Side-chain replacements in a nanobody against a YCII-related protein

The target is a YCII-related domain-containing protein from Actinomycetota: MRYFFAVIANQQGEVLADHDEMTKIDAFNEKIEDAGQRVMAAGIASPDKAFTFDNRKGRNQRFSGQAINSEMFMAGFWVIEANNDTVAHALAAEASFACNRLIEVRPFLHQVINS

The starting nanobody, numbered sequentially along its chain: QVQLVESGGGLVQAGDSLRLSCAASGRTRGIVAMAWFRQAPGKEREFVAAIGWLTGETYYADSVRGRFTISKDNAKNTVNLRMNSLKSEDTAIYYCAAVRPFLQPDPLKESGYLYWGQGTQVTVSS

Here is the predicted structure of the unmutated complex.
Amino acid sequence: MRYFFAVIANQQGEVLADHDEMTKIDAFNEKIEDAGQRVMAAGIASPDKAFTFDNRKGRNQRFSGQAINSEMFMAGFWVIEANNDTVAHALAAEASFACNRLIEVRPFLHQVINS
Amino acid sequence: QVQLVESGGGLVQAGDSLRLSCAASGRTRGIVAMAWFRQAPGKEREFVAAIGWLTGETYYADSVRGRFTISKDNAKNTVNLRMNSLKSEDTAIYYCAAVRPFLQPDPLKESGYLYWGQGTQVTVSS
């Protein structure tokens, strides 16, 4: 099963990972790579590089900045392959410890039609 | 576990040009930045130049801007430093550095890099 791990940072805190965080993230990534659990991961730019487009119902509006009005923002993500929630949540705890940030875990939608 | 090997150092005269190369091997998938640092005798190691691996964005110390050029070859997992108009002040051991973590490292600081080469000596005589 696939899970999305959102790496959540705050705008008051350090946007850049420090050396200790990078070391722990690197070790965690090596572990999950070797276990076949890392589908994909990437860091993404901070909100000062963001643009939001709102064309719902043809509004044709755009502004710089993040869409969610919050001090917190997504700084990166993992896409994880895990057998069940128990395994995924354990990995999320490890990821949170490694990057010293909140990890929001959401499973991928794995079926459109349920009986 | 990334291994870095520098090459291209040597003895040159002021005003000369030199090209350093750094080859990365091992777990090179996911490298996000590579850089050159240098350490002159009796000084702390200092930033020279860096390049973002996916973006190609380059960064230079003020002391080398306009004289040095960093470039990359993704196919060979190498980064190069072309050094023009060398001065005696450029004499140092030049170290290649790299980092794999996907969160943003500070590309200008030693602490932004996890893997280091053994260095190559550049000596500029007057």
């Amino acid at each position: 099963m696939r899970y999305f791990f959102a790496v959540i940072a705050n705008q008051q805190g350090e946007v850049l990972a420090d050396h200790d965080e990078m070391t722990k993230i690197d070790a965690f990534n090596e572990k999950i790579e070797d276990a076949g659990q890392r589908v994909m991961a990437a860091g993404i730019a901070s909100p000062d590089k963001a643009f939001t487009f709102d064309n719902r119902k043809g509004r044709n509006q755009r502004f710089s900045g993040q869409a969610i009005n919050s001090e917190m923002f997504m700084a990166g993500f993992w896409v994880i392959e895990a057998n069940n929630d128990t395994v995924a949540h354990a990995l999320a705890a490890e990821a949170s410890f490694a990057c010293n940030r909140l990890i929001e875990v959401r499973p991928f939608l794995h079926q459109v039609i349920n009986s | 576990q990334v291994q870095l090997v520098e090459s291209g150092g040597g003895l040159v005269q002021a005003g000369d040009s030199l090209r350093l190369s750094c080859a990365a091997s091992g777990r090179t998938r996911g490298i996000v930045a590579m850089a050159w640092f240098r350490q002159a005798p009796g000084k702390e190691r200092e930033f020279v130049a860096a390049i973002g691996w996916l973006t190609g964005e380059t960064y230079y110390a003020d002391s080398v801007r306009g004289r040095f050029t960093i470039s990359k070859d993704n196919a060979k997992n190498t980064v190069n430093l072309r050094m023009n108009s060398l001065k005696s002040e450029d004499t140092a051991i030049y170290y290649c550095a790299a980092v794999r973590p996907f969160l943003q490292p500070d590309p200008l600081k030693e602490s932004g890099y996890l893997y280091w080469g053994q260095g190559t000596q550049v000596t500029v005589s007057s």

Every structure and change in binding described here is computed by a model, not measured.

1. The combination of R27V, F102K and Y115K is likely to be very detrimental to binding relative to the starting design, our first template. In the template, binder R27 forms salt bridges with target E33 and D34, and binder Y115 hydrogen-bonds to target D26. F102, in the binder's CDR3 loop, lies against a largely nonpolar target patch that includes V7, I25 and W78. The variant cannot be placed reliably on the target, and no single replacement can be blamed.

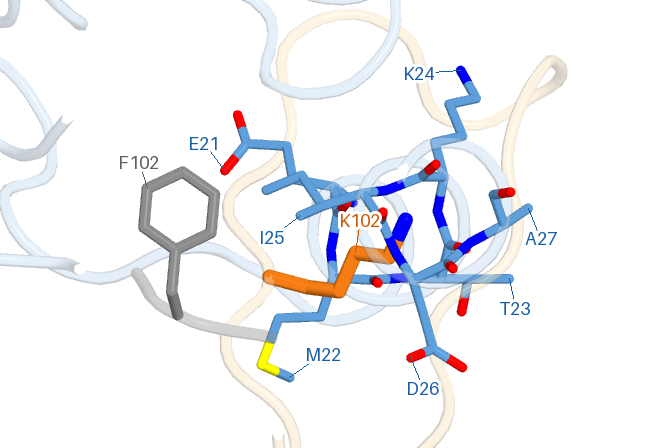
F102K overlaid on the template's pose near target M22, I25 and D26, with the old side chain gray, the new one orange and target residues blue. Throughout, dashed lines are the polar contacts of just the one model drawn; only those that persist from model to model count as bonds in the text.

2. The variant with P101N, L103K and G112P, all in CDR3, is predicted to lose much of the template's binding strength. Binder P101 originally rests on target M22 and I25, binder L103 sits among target A17, I25, A75 and R101, and binder G112 grazes target M22. The new contacts are uncertain, though a lysine could be uncomfortable among nonpolar groups and an arginine.

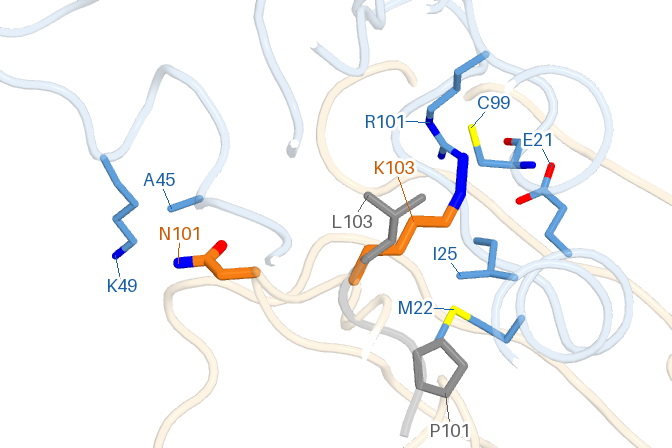
L103K and P101N, with target M22, I25, C99 and R101.

3. Predicted affinity after P101R, F102Y and G112T stands far below that of the template. Each replacement enlarges a binder residue near target M22 or I25. Crowding is conceivable, but with no dependable model of this complex, the cause stays open.

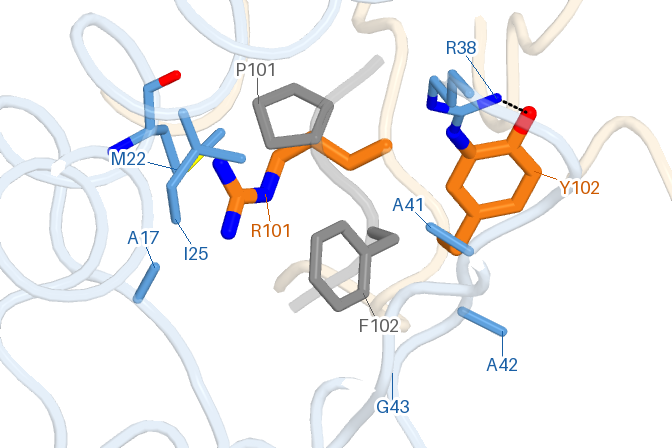
F102Y and P101R, with target M22, I25, R38 and A41 to G43.

4. Under G112K alone, computed affinity goes down. The binder's glycine only brushes target M22, so there is little direct contact to lose, and the lysine's position is unresolved. The loop may need glycine's small size or backbone freedom here.

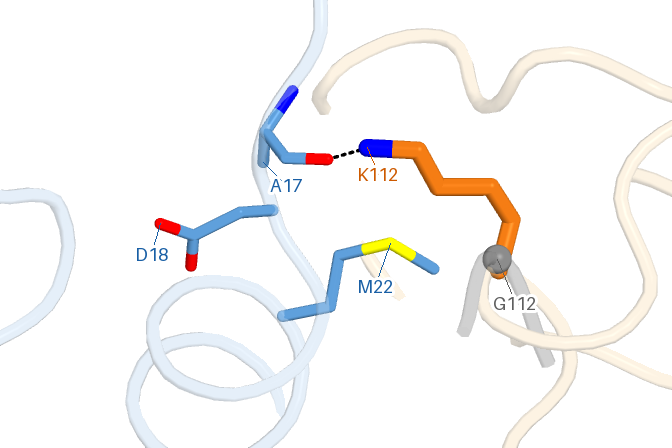
G112K, with target A17, D18 and M22.

5. Together, P105M, D106W and Y115N are likely to do great harm to binding. In the template, binder P105 leans on target M22, and binder D106 just reaches target L16. Replacing binder Y115 removes the tyrosine that hydrogen-bonds to target D26, which could contribute, but no trustworthy structure shows what the new residues do.

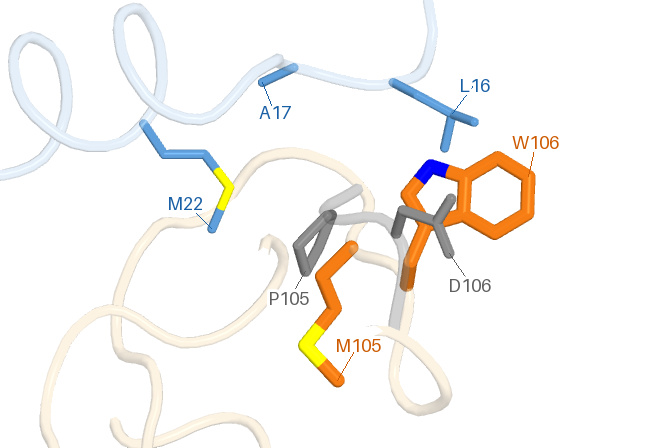
P105M and D106W, with target L16, A17 and M22.

6. The modelled interaction of the R100F variant loses strength against the template. This CDR3 arginine forms salt bridges with D26, E30 and E33, an acidic stripe along a target helix. The variant's placement is uncertain, but phenylalanine has no charge to offer those carboxylates, a plausible reason for the decline.

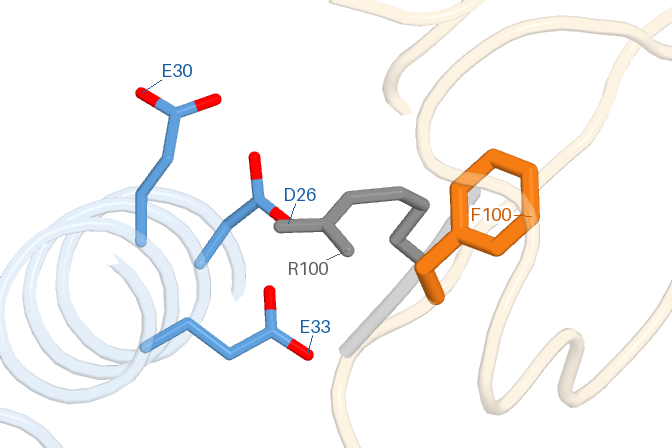
R100F, with target D26, E30 and E33.

7. After P101L, Y113K and L114H, expected affinity stands far below the template's. Binder L114 normally lies along target H19, M22, T23 and D26, while binder P101 meets target M22 and I25, and binder Y113 skims target H19 and M22. Packing against this helix may be disturbed, although the model settles on no clear arrangement.

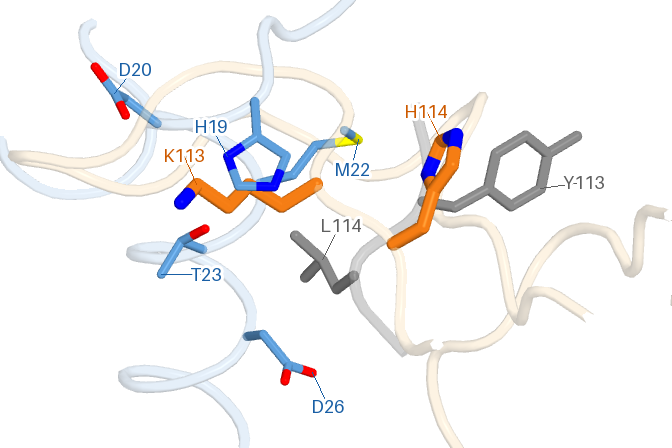
L114H and Y113K overlaid on the template's pose, with target H19, M22, T23 and D26.

8. With G30S, Q104N, P105V and P107L, predicted affinity goes up, and this variant becomes the template. Binder N104 keeps the glutamine's contact with target L16 and its backbone hydrogen bond to target A17, while binder V105 takes the proline's place on target M22. In CDR1, S30 comes into faint contact with target E33 and R38; binder position 107 still has no steady partner. Binder F102 also exchanges target V7 and I25 for A41. These modest shifts do not clearly explain the gain.

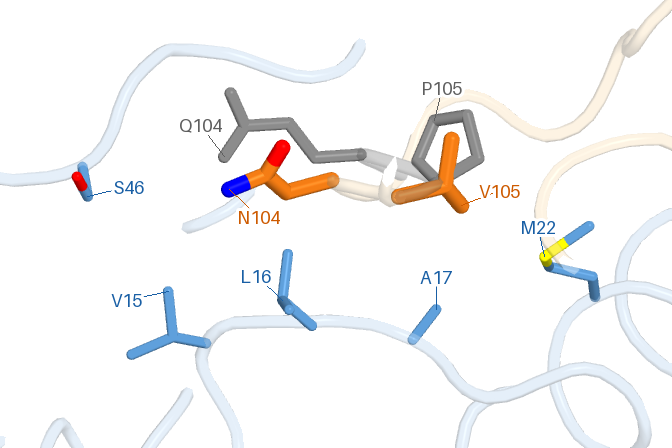
Q104N and P105V, with target V15, L16, A17 and M22.

9. P101T is likely beneficial for binding relative to the template, and it is carried forward. The binder's proline was resting against target M22, I25 and D26. Threonine stays against M22 and I25 and hydrogen-bonds to D26, while binder L103 gains contact with target V7. Having both a methyl and a hydroxyl may suit this boundary between nonpolar and acidic surface.

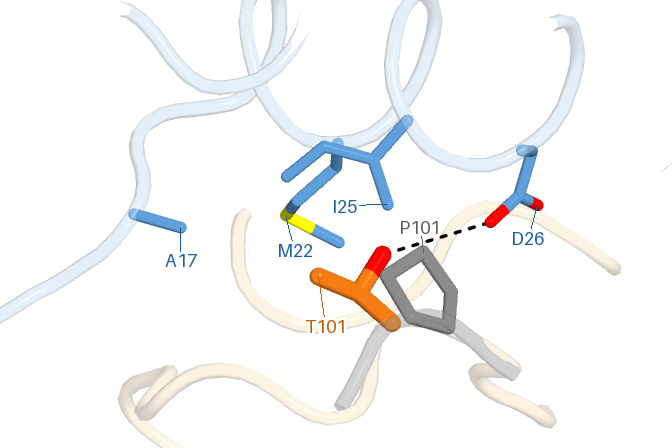
P101T, with target A17, M22, I25 and D26.

10. The variant carrying F102L, N104P, V105K and Y113M is predicted to bind far more weakly than the template. Its contacts cannot be assigned with confidence. Proline at binder 104 removes a backbone NH and restricts the chain where it pairs with target A17, and lysine at binder 105 brings a charge to the spot against target M22. Either could hurt, as could losing the aromatic rings at binder 102 and 113.

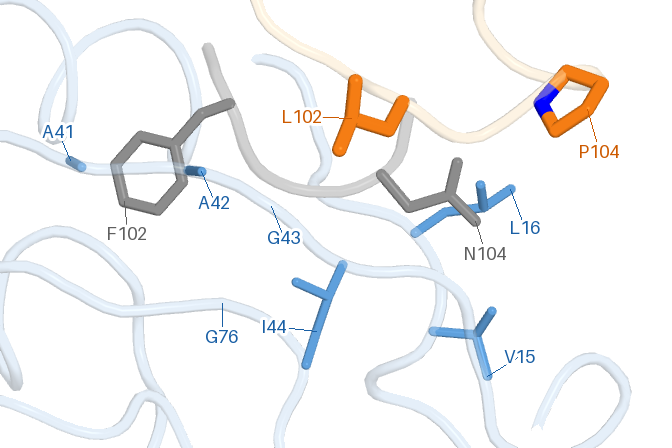
F102L and N104P overlaid on the template's pose, with target L16, A41, A42 and G43.

11. Computed affinity after R27L, F102Y, L103F and N104Y falls far below the template's. Leucine cannot reproduce the salt bridges from binder R27 to target E30, E33 and D34. The other replacements enlarge consecutive CDR3 residues, including L103, which nestles against target V7, I25, A75 and R101. Lost charge and crowding are reasonable suspects, but no reliable bound structure emerges.

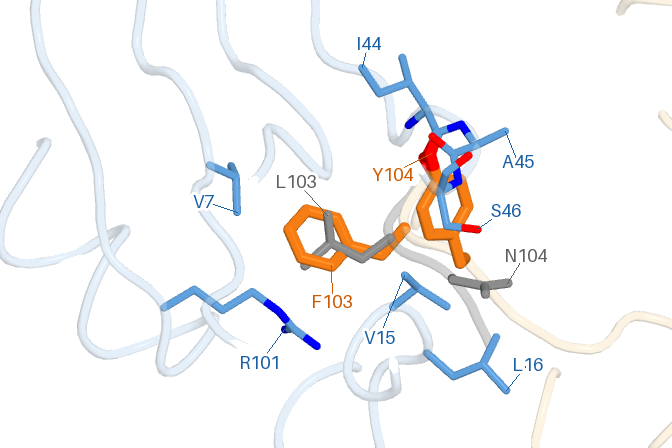
L103F and N104Y, with target V7, V15, L16 and R101.

12. Under Y113F, predicted affinity holds about steady, so the template keeps its tyrosine. Either ring makes only glancing contact with target H19 and M22, which suggests that the hydroxyl contributes little.

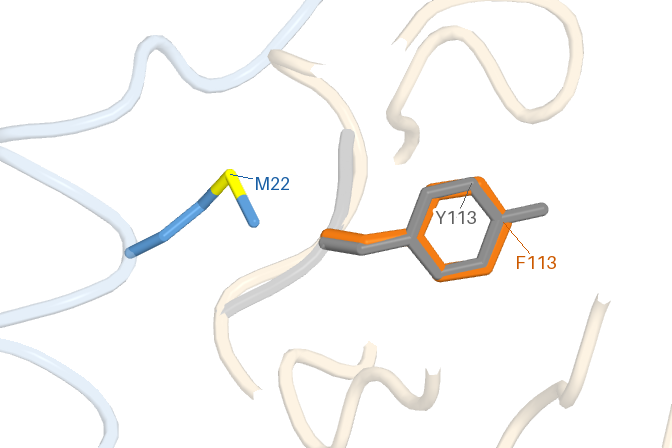
Y113F, with target M22.

13. The set R100K, N104A and D106N is likely about neutral for binding, and it is not adopted. Binder K100 retains the salt bridge to target E30 but not those to D26 and E33. Binder A104 lets go of target L16 yet preserves the backbone bond to target A17, and binder 106 remains marginal. Elsewhere, binder T101 loses its hold on target I25 and D26, and binder L114 leaves target D26. A new hydrogen bond from binder S30 to target E33 may partly offset these losses.

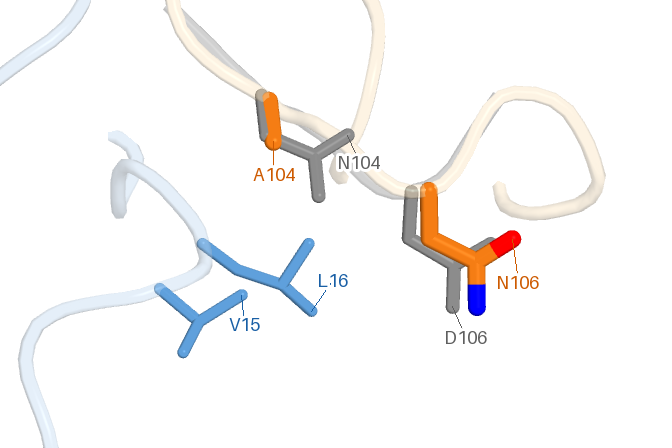
N104A and D106N, with target V15 and L16.

14. With T101E, F102Q, V105W and Y113F, the modelled interaction gains strength, giving a new template. Binder E101 trades the threonine's contacts for a salt bridge with target R38. At binder 102, packing moves from target A41, A42 and W78 to M22 and I25; the glutamine hydrogen-bonds to the backbone of target M22, and the main-chain bond to target G43 survives. Binder W105 still covers target M22, and binder F113 stays peripheral. Binder R100 adds a hydrogen bond to the backbone of target D26, while target H19 gains one from the backbone of binder S111 and loses touch with binder L114. The credit cannot be divided among the replacements.

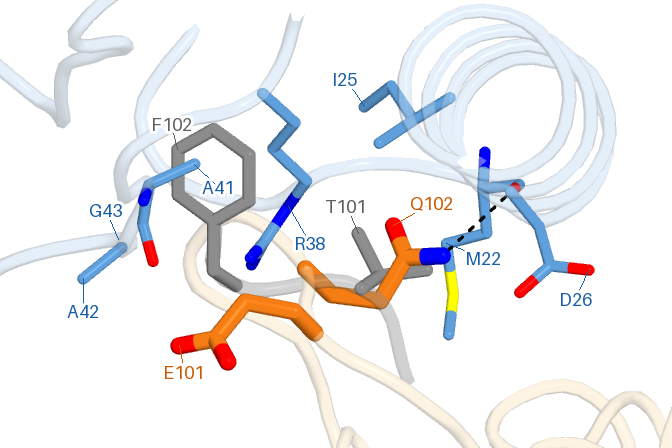
F102Q and T101E, with target M22, I25, D26, R38 and G43.

15. Expected affinity after G52R, E101T and Q102S stands above the template's, and all three are kept. Binder 52, in CDR2, has no steady target contact before or after. Binder T101 gives up the salt bridge to target R38 and only grazes that area, while binder S102 retains just the backbone bond to target G43. Binder R100 also loses its bond to the backbone of target D26. The contacts do not explain the improvement, but they suggest that a large side chain at 102 is dispensable here.

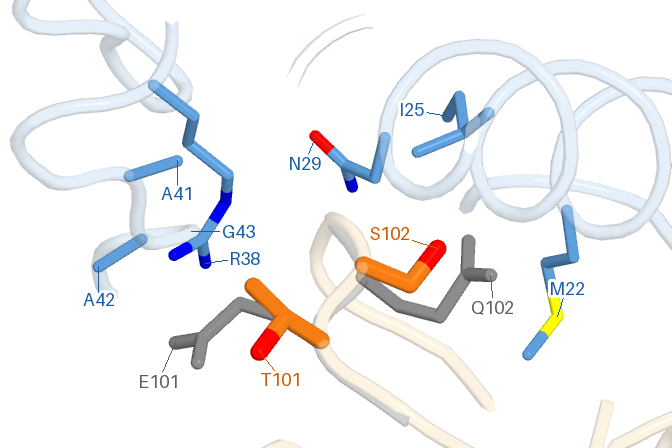
Q102S and E101T, with target I25, N29, R38 and A41 to G43.

16. Combining R100N, S102I and L114T is likely very damaging to binding relative to the template. Binder N100 offers a hydrogen bond to target D26 in place of salt bridges to D26 and E30. Binder I102 reaches target A41, A42 and W78 but lacks the backbone bond to G43. Binder T114 keeps target M22 while losing T23 and D26, and binder L103 shifts from target A75 to A17. The added nonpolar contact apparently cannot make up for what is lost.

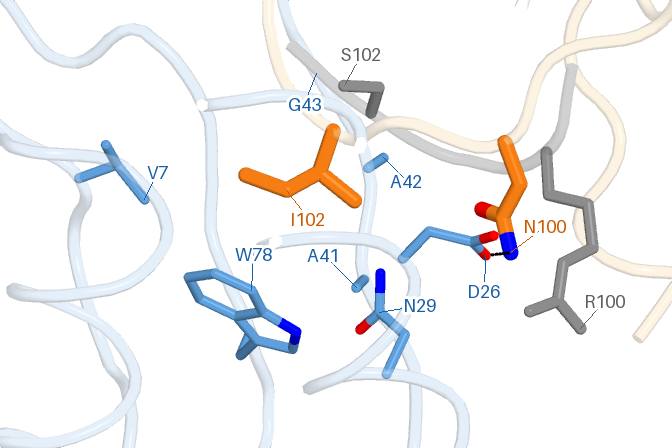
S102I and R100N, with target D26, A41, A42, G43 and W78.

17. The R100H variant is predicted to lose a great deal of strength against the template. Histidine hydrogen-bonds to target D26, but the salt bridges to target D26 and E30 disappear, as does the bond from the backbone of binder Q1 to target E30. Binder L103 picks up target A17. Histidine is shorter than arginine and mostly uncharged, so this lone replacement points to a need for positive charge and reach.

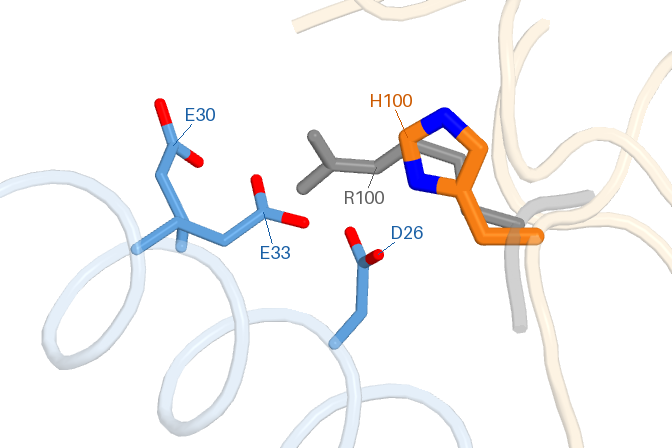
R100H, with target D26, E30 and E33.

18. After R27N, N104S and S111R, computed affinity stands far below the template's. Binder N27 hydrogen-bonds to target E30, where arginine formed salt bridges with E30, E33 and D34. Binder S104 touches target V15 and L16 but loses the backbone bond to A17, and binder R111 loses the bond to target H19. Binder L103 and W105 also part from target A75 and M22, respectively. New contacts, including a salt bridge from binder R29 to target D34, seem insufficient to compensate.

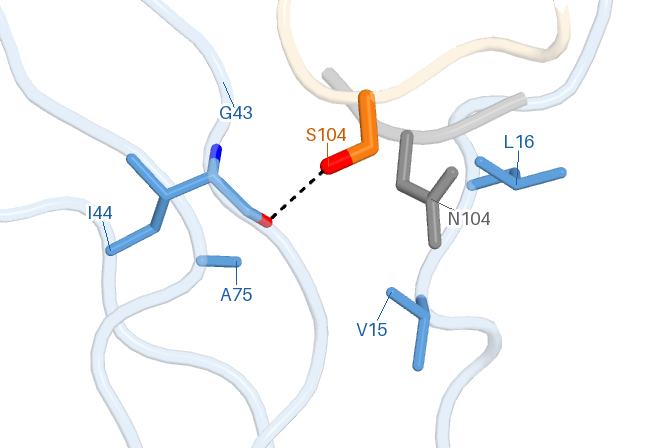
N104S, with target V15, L16, G43, I44 and A75.

The best design overall is variant 15, which is predicted to bind far better than the start and has a confidently modelled interface. It carries G30S, G52R, P101T, F102S, Q104N, P105W, P107L and Y113F.

Its sequence is: QVQLVESGGGLVQAGDSLRLSCAASGRTRSIVAMAWFRQAPGKEREFVAAIRWLTGETYYADSVRGRFTISKDNAKNTVNLRMNSLKSEDTAIYYCAAVRTSLNWDLLKESGFLYWGQGTQVTVSS

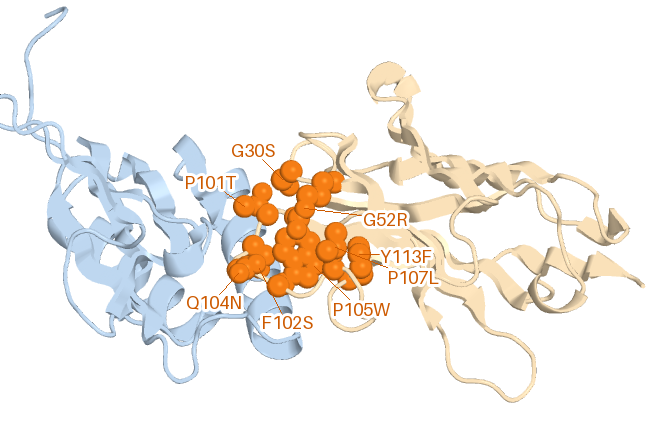
The whole final complex, with the target pale blue, the binder pale orange and side chains that differ from the start as orange spheres.

What does this target want from a binder? The predictions favor long, positively charged side chains facing its acidic helix: binder R100 against target D26 and E30, and binder R27 against target E30, E33 and D34. The evidence is firmest at 100, where phenylalanine and histidine each lower predicted affinity on their own, while lysine is tolerated in one combination. Position 27 is only ever changed alongside others.

The favored designs also pair the backbone of binder 102 with target G43, and that of binder 104 with target A17. Several side chains allow this: phenylalanine, glutamine or serine at 102, and glutamine, asparagine or alanine at 104. Around these bonds, the predictions favor leucine at binder 103 for the patch around target V7, I25 and A75, nonpolar residues at binder 105 and 114 against target M22, and tyrosine at binder 115 beside target D26. Threonine is preferred to proline at binder 101.

The models argue against removing the positive charges at binder 27 and 100, disrupting the backbone pairing, or replacing binder G112. Lysine at binder 102, 103 or 105 also looks risky, though each appears only among other replacements that may share the blame.